# Designing a nanobody against a DUF2384 domain-containing protein

The surface this nanobody covers is built from short helices and the loops beside them. Alanines, glycines and leucines give it a largely nonpolar middle, with polar and charged residues around the edge. It belongs to a DUF2384 domain-containing protein from a Solirubrobacterales bacterium.

Target sequence: MTLTEVGQSETTFAGRLAAAALGSGVGLVDLERLLPVSERTLRRWLDGETNPRPRDRERALEVIVVLEELARVFKPEGAAIWLFAPNPAFDFAKPADLLTEGRYLEVIGAIEAMGEGVFV

Starting nanobody: QVQLVESGGGLVQAGASLRLSCAASGSTFSSILYSMGWYRQAPGKQRELVAAIIGNGAFTNYADSVKGRFTISRDRAKNMVYLQMNSLKPEDTAVYYCNFKEARYGDQYESWGQGTQVTVSS

Backbone model:
């Protein structure tokens, strides 16, 4: 093998999603709660069988970035807990619920602030 | 539970090549959210990612320090993962660990091999 197998664009999406989930300790069930698609659709994305439609791809990329940032700040067991637990910083809303409501920038901003000031 | 056994380490001169092998056995690899890869740990340093292959081989990831020199590959029929290490440098000296990760039931399962020493002399 003479070439690195890193990243065709389409395989980069499927691989990036899988890597982000594995790195943050998020499983298939958790991805289904974060994304407005069925488990079957998620499996087909992760296998590379179908490409997400533009709307779903944009949403998935936002989730991927959040998961990648969580993996930088938390051990896997901590990242999933943070996502799905009520958080005082969000008036006791869950960060995962903010993501489903399209409030990505608030969630990513909170994670980035933790990475700058928290030793974990 | 997955058991991992590394082989192929040793003492070599700078510029030489080595091929590490990792044999995986145990529970199923039926999940699509899994990865196999190699980490390394030099004395006094934290364990760091070297290379990983994810899922159906759709994504491979390399540390910047090994890009272009190291190649990860997989033989699914034999449940083997390999690390071809070319143009070895003294700074590649470390214990190399095979790693398996799998997402199960919304949780992560992780397994490590015992490690194989790679020593690169000047």

Residues are numbered sequentially along each chain, without an antibody numbering scheme. All structures and binding outcomes here come from computation, and none has been measured. Each round makes substitutions in the reference, the best nanobody so far, and is compared with it.

## Round 1: Gly57 to Glu and Phe59 to Gln

This pair of CDR2 substitutions is expected to enhance affinity. Gly57 has no lasting contact, whereas Glu57 reaches the target's Gly48. Phe59 lies against the target's Gly15, and Gln59 keeps that contact while adding Thr11. The binder shifts position, and its Gln108 leaves the target's Pro76.

Polar side chains plausibly suit this threonine-bearing edge of the site, although neither substitution can be credited alone. Both are carried forward.

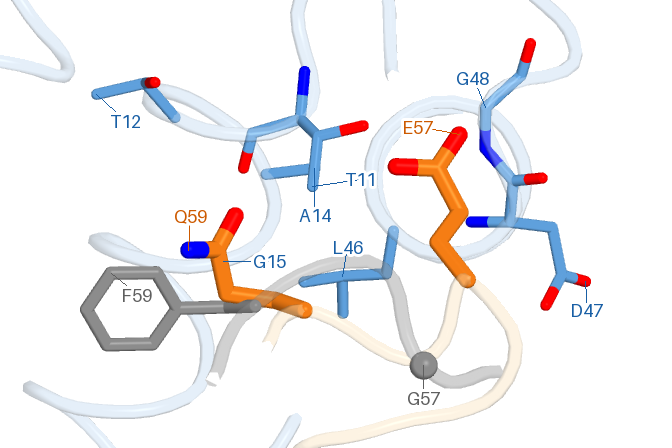
Gly57 to Glu and Phe59 to Gln near the target's Thr11, Gly15 and Gly48, with old side chains gray, new ones orange and target residues blue. Here and below, any dashes link polar atoms that lie close in one sampled model; the text follows the consensus of the predictions, so the two can differ.

## Round 2: Leu33 to Trp and Ser35 to Trp

The predicted loss from these CDR1 substitutions is large. In the reference, Leu33 nestles among the target's Ala18, Ala21, Gly27, Leu28 and Leu46, while Ser35 only grazes the target's Leu22. The variant cannot be placed reliably on the target. A site that fits leucine and serine probably lacks room for both indole rings.

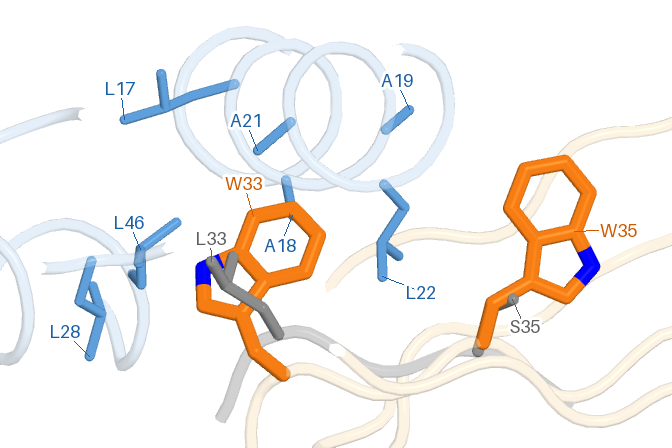
Leu33 to Trp and Ser35 to Trp, laid onto the earlier design's pose, near the target's Ala18, Leu22, Leu28 and Leu46.

## Round 3: Ile32 to Ser and Glu102 to Tyr

This variant is expected to be a weaker binder. Ile32 in CDR1 rests on the target's Arg43 and Leu46. Ser32 keeps Leu46 and hydrogen-bonds to the target's Asp47, but gives up Arg43. In CDR3, Glu102 brushes the target's Leu22, and Tyr102 finds no consistent partner. The new hydrogen bond may not repay the lost nonpolar surface, though the tyrosine could also be responsible.

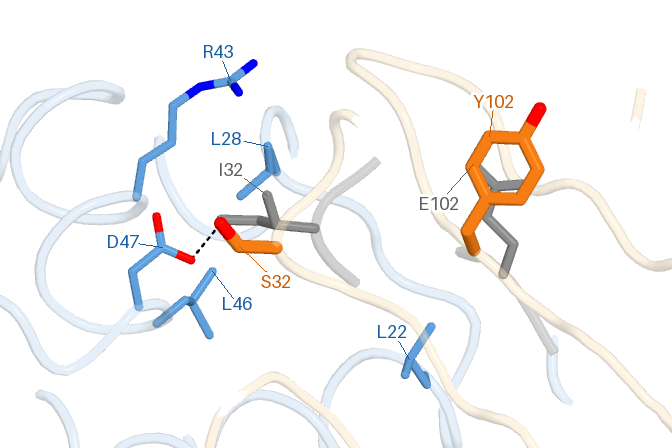
Ile32 to Ser and Glu102 to Tyr, with the target's Leu22, Arg43, Leu46 and Asp47.

## Round 4: Ile32 to Val and Tyr105 to Thr

Computed binding goes up. Val32 stays on the target's Leu46 and exchanges Arg43 for Leu28, giving a small hydrophobic side chain purely hydrophobic partners. In CDR3, Tyr105 leans on the target's Val29, while Thr105 only skims Gly27, Val29 and Asp30. The binder's Glu57 also gains contact with the target's Ala14.

Smaller side chains may let the loops settle better, but their separate effects are unknown. Both join the reference.

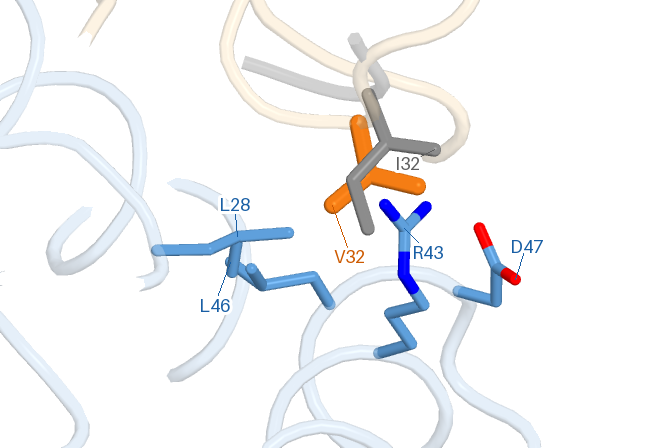
Ile32 to Val beside the target's Leu28, Arg43, Leu46 and Asp47.

## Round 5: Lys101 to Val

This CDR3 substitution is computed to be unfavorable. Lysine and valine each make only glancing contact with the target's Leu22, so the contacts do not explain the result. Lysine's reach or charge may matter, or a branched valine may alter the base of the loop.

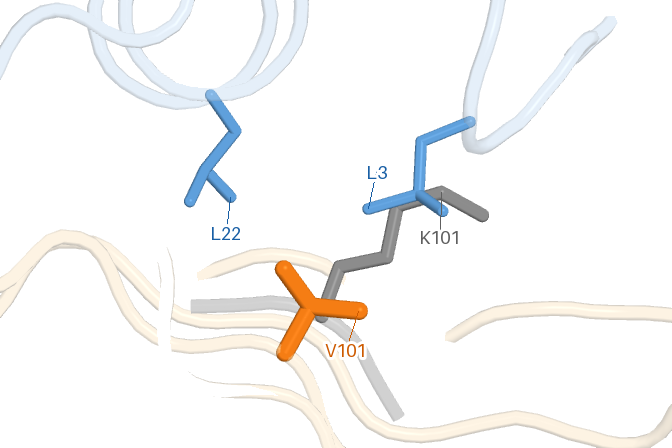
Lys101 to Val near the target's Leu3 and Leu22.

## Round 6: Ser35 to Asn

Computed binding goes down sharply. Asn35 presses against the target's Leu22, which serine hardly reaches, and the binder's Val32 moves from the target's Leu28 to Arg43. More contact is not always helpful. Even this modest increase in size may displace CDR1, and a leucine offers the amide no hydrogen-bond partner.

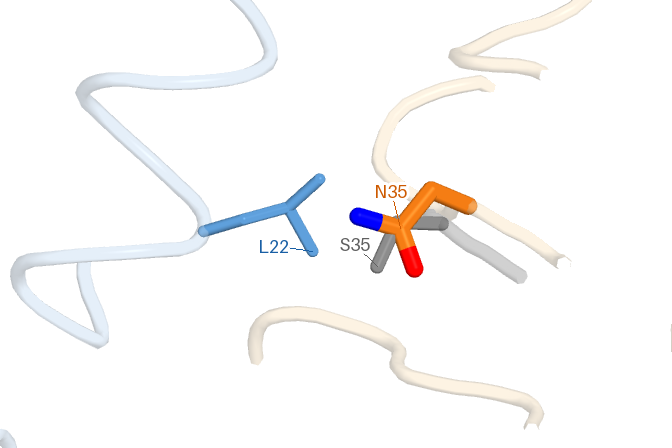
Ser35 to Asn next to the target's Leu22.

## Round 7: Glu102 to Phe and Thr105 to Ser

Together these are expected to reduce affinity. Phe102, like the glutamate, only grazes the target's Leu22. Ser105 replaces threonine's light contacts with a hydrogen bond to the target's Asp30, and the backbone of the binder's Ser30 bonds to the target's Arg43. Val32, however, loses the target's Leu28.

As in round 3, new hydrogen bonding accompanies a predicted loss. Both rounds also put an aromatic ring at position 102, making it a suspect, though neither isolates it.

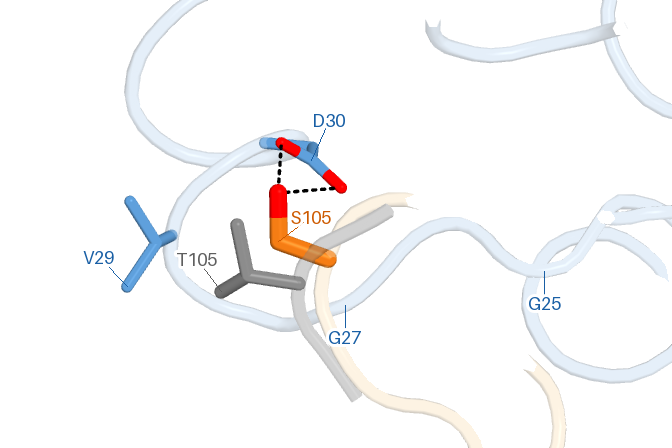
Thr105 to Ser with the target's Gly25, Gly27, Val29 and Asp30.

## Round 8: Tyr34 to Trp and Ile54 to Val

The result is a predicted loss. Position 34 in CDR1 stays at the fringe of the target's Leu22, and Val54 in CDR2 meets the target's Ala18 and Ala19 just as isoleucine does. The unchanged partners leave the cause unclear. One possibility is that the shorter valine covers these low-lying alanines less completely.

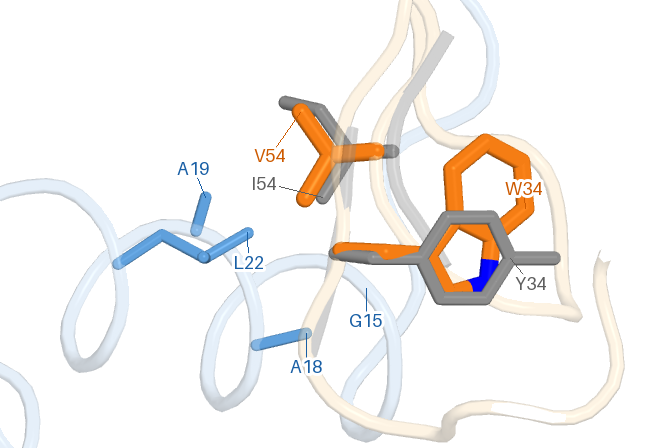
Tyr34 to Trp and Ile54 to Val with the target's Gly15, Ala18, Ala19 and Leu22.

## Round 9: Ser35 to Phe

The variant is expected to be a much weaker binder. Phe35 contacts the target's Leu3 in place of Leu22, and the binder is repositioned. Its Leu33, Leu49 and Asn56 pick up the target's Leu31, Met1 and Asp47, respectively. Meanwhile Val32 leaves the target's Leu28, and Glu57 loses both Ala14 and a hydrogen bond to Thr12.

Since a nonpolar ring also fares badly here, size seems a better explanation than polarity.

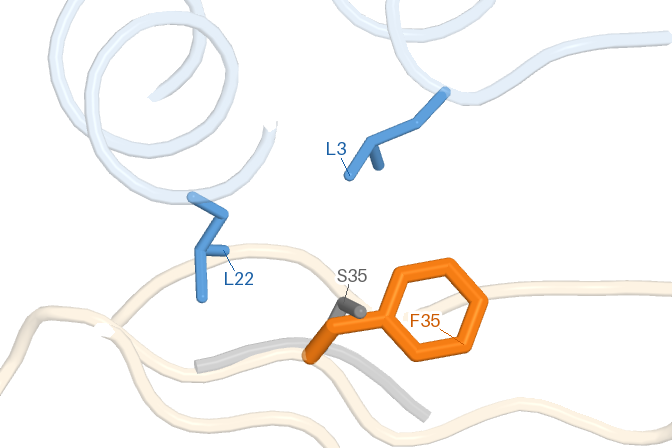
Ser35 to Phe near the target's Leu3 and Leu22.

## Round 10: Thr60 to Ala

Computed binding is essentially unchanged. Thr60 in CDR2 hydrogen-bonds to the backbone of the target's Ser9, whereas Ala60 touches the target's Val6. That valine also gains contact with the binder's Ile53 and hydrogen bonds, through its backbone, with Tyr62 and Ile72. The target's N-terminal segment appears able to trade one arrangement for a comparable one. The reference keeps threonine.

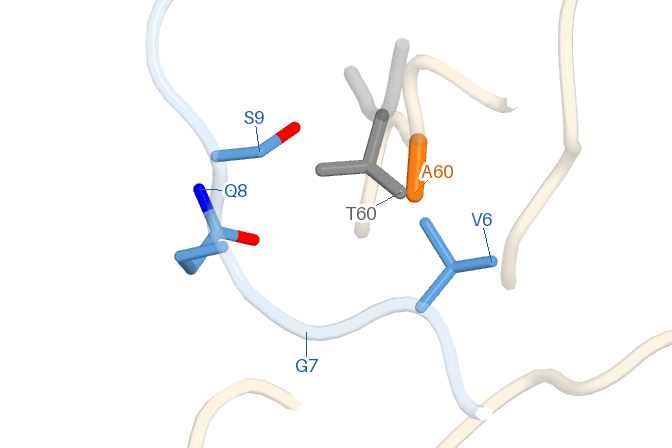
Thr60 to Ala alongside the target's Val6, Gly7, Gln8 and Ser9.

## Round 11: Leu33 to Tyr and Tyr34 to Glu

This pair is computed to be strongly unfavorable. The reference has Leu33 in its nonpolar pocket and Tyr34 just reaching the target's Leu22, but the variant yields no dependable binding position. Tyrosine may be too large for the pocket, echoing round 2, and glutamate brings a charge near a hydrophobic surface. Either could account for the outcome.

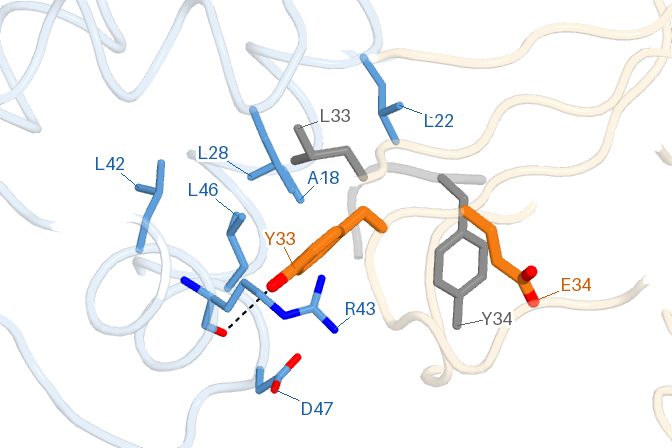
Leu33 to Tyr and Tyr34 to Glu with the target's Ala18, Leu22, Leu28 and Leu46.

## Round 12: Gln59 to Asn

This shortening is expected to reduce affinity. Gln59 contacts the target's Thr11 and Gly15 and hydrogen-bonds to the backbone of Arg16, while Asn59 retains only Gly15. The binder moves, its Asn56 loses a hydrogen bond to the target's Asp47, and its Glu57 lets go of Thr12 and Ala14. Both side chains end in an amide, so glutamine's extra methylene probably supplies the necessary reach.

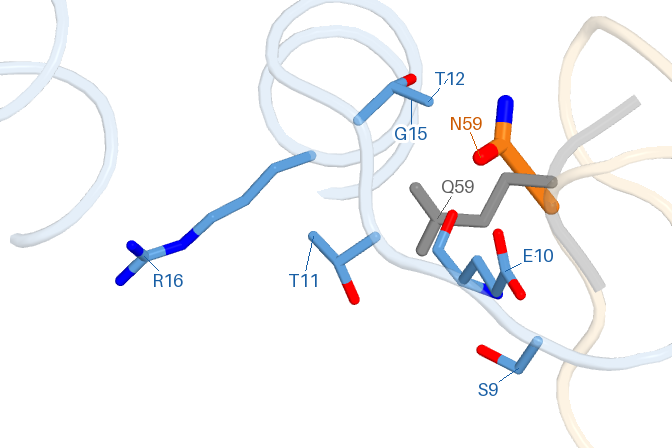
Gln59 to Asn with the target's Thr11, Thr12, Gly15 and Arg16.

## Round 13: Ser35 to His

A large predicted loss follows. Serine sits lightly beside the target's Leu22, but with histidine the modelled complex is too uncertain to assign contacts. The result agrees with the idea that this position has little spare room.

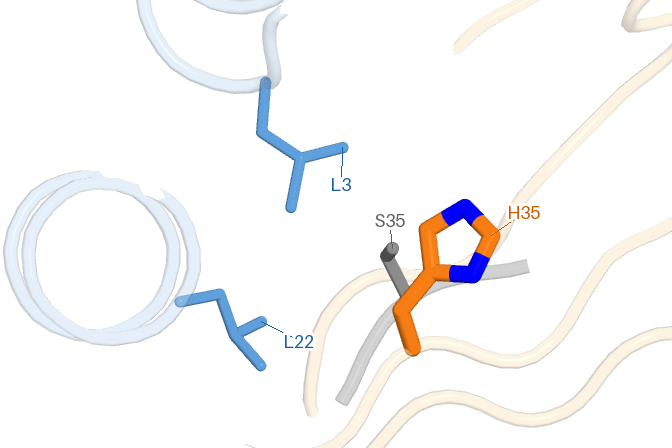
Ser35 to His near the target's Leu3 and Leu22.

## Round 14: Tyr34 to Pro and Thr105 to Lys

Computed binding falls steeply. Tyr34 lies at the margin of the target's Leu22 and Thr105 near its Gly27, Val29 and Asp30, while the variant has no trustworthy placement. Proline removes a backbone NH and restricts the chain right beside the binder's Leu33, so it could distort CDR1. The long, charged lysine may contribute as well.

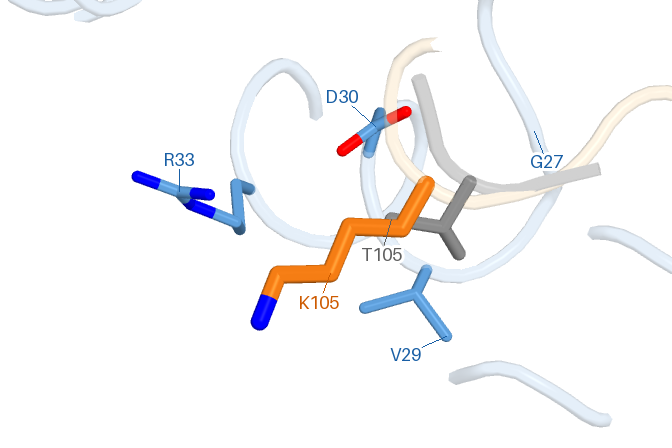
Thr105 to Lys with the target's Gly27, Val29, Asp30 and Arg33.

## Round 15: Asp107 to Ser

This CDR3 substitution brings a predicted gain. Asp107 forms a backbone-to-backbone hydrogen bond with the target's Gly25, but holds its negative charge close to the target's Glu77. Ser107 preserves the bond and removes the charge. Relief of electrostatic repulsion is the likely explanation, and the serine is carried forward.

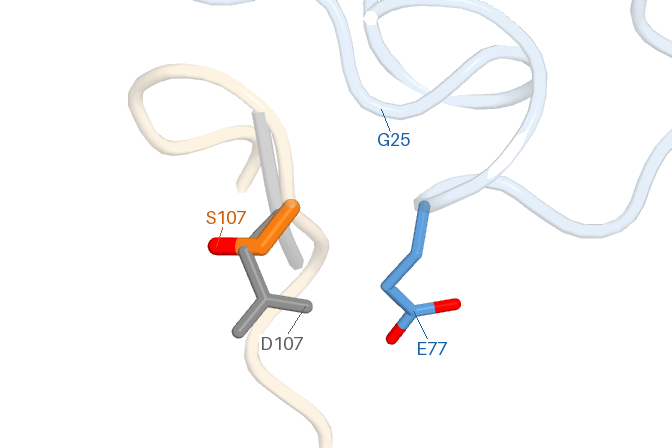
Asp107 to Ser beside the target's Gly25 and Glu77.

## Round 16: Val32 to Arg and Tyr34 to Trp

The pair is computed to be about neutral. Arg32 keeps the target's Leu46, gives up Leu28 and forms a salt bridge with Asp47, but also lies against the like-charged Arg43. Trp34 remains peripheral to the target's Leu22, and the binder's Arg76 gains a salt bridge with the target's Glu5.

Attraction and repulsion may roughly cancel, and the reference stays as it is. The apparent tolerance of Trp34 hints, without proving, that Val54 causes the predicted loss in round 8.

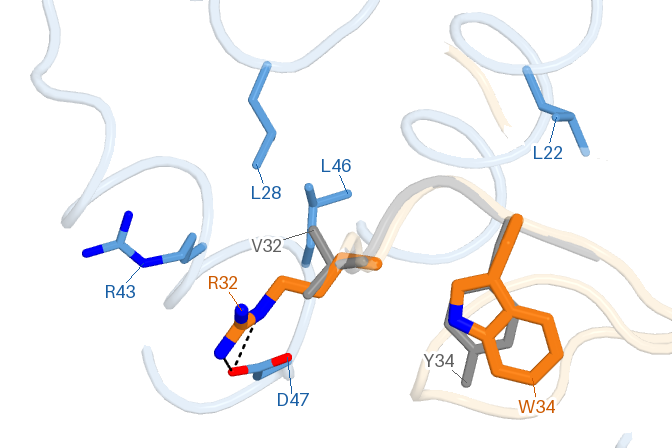
Val32 to Arg and Tyr34 to Trp with the target's Leu22, Leu28, Arg43, Leu46 and Asp47.

## Round 17: Ser35 to Leu and Ile53 to Lys

These substitutions are expected to reduce affinity greatly. Leu35 makes no more than slight contact with the target's Leu22. Ile53 in CDR2 rests on the target's Gly7, whereas Lys53 has no stable partner. In CDR3, Lys101 loses the target's Leu22 and Gly106 loses its backbone hydrogen bond to Asp30. Crowding at position 35 would fit the earlier rounds, but Lys53 may share the blame.

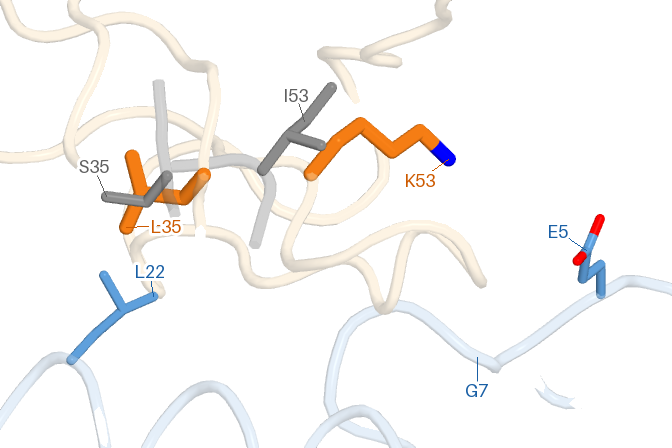
Ser35 to Leu and Ile53 to Lys with the target's Glu5, Gly7 and Leu22.

## The final design

The best design is the reference from round 15, carrying Ile32 to Val, Gly57 to Glu, Phe59 to Gln, Tyr105 to Thr and Asp107 to Ser. It is expected to be a much stronger binder than the starting nanobody, and its interface is predicted with moderate confidence.

Final sequence: QVQLVESGGGLVQAGASLRLSCAASGSTFSSVLYSMGWYRQAPGKQRELVAAIIGNEAQTNYADSVKGRFTISRDRAKNMVYLQMNSLKPEDTAVYYCNFKEARTGSQYESWGQGTQVTVSS

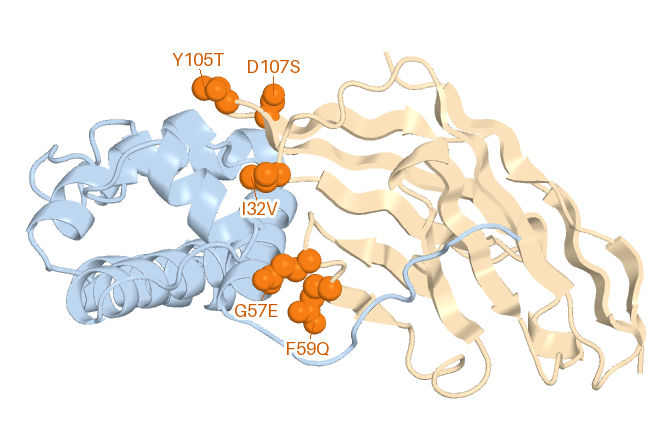
The whole final complex, with the target pale blue, the binder pale orange and side chains that differ from the start as orange spheres.

## What this target wants from a binder

The predictions favor aliphatic side chains over the target's nonpolar middle. Leu33 fills the pocket among the target's Ala18, Ala21, Gly27, Leu28 and Leu46, Val32 adjoins Leu28 and Leu46, and Ile54 covers Ala18 and Ala19. Position 35 is best left as serine, since every variant with a larger residue there shows a large predicted loss.

At the edge, they favor polar residues with enough reach. Asn56 hydrogen-bonds to the target's Asp47, Glu57 to Thr12, and Gln59 to the backbone of Ser9, Glu10 and Thr12. The binder's Ala58, Thr60 and framework residues Ile72 to Arg74 line the target's Glu5 to Gln8, using backbone hydrogen bonds and a salt bridge from Arg74 to Glu5. Position 60 also tolerates alanine.

In CDR3, they favor keeping Lys101, which joins Ala103 against the target's Leu22, and a small uncharged residue at 107. Thr105 meets the target's Val29, while Gly106, Ser107 and Gln108 hydrogen-bond to Asp30, Gly25 and Leu22, respectively.

The clearest things to avoid are bulk at 35, a shorter amide at 59 and negative charge facing the target's Glu77. Aromatics at 33 or 102, and proline or glutamate at 34, also look unfavorable, although that evidence comes only from paired substitutions.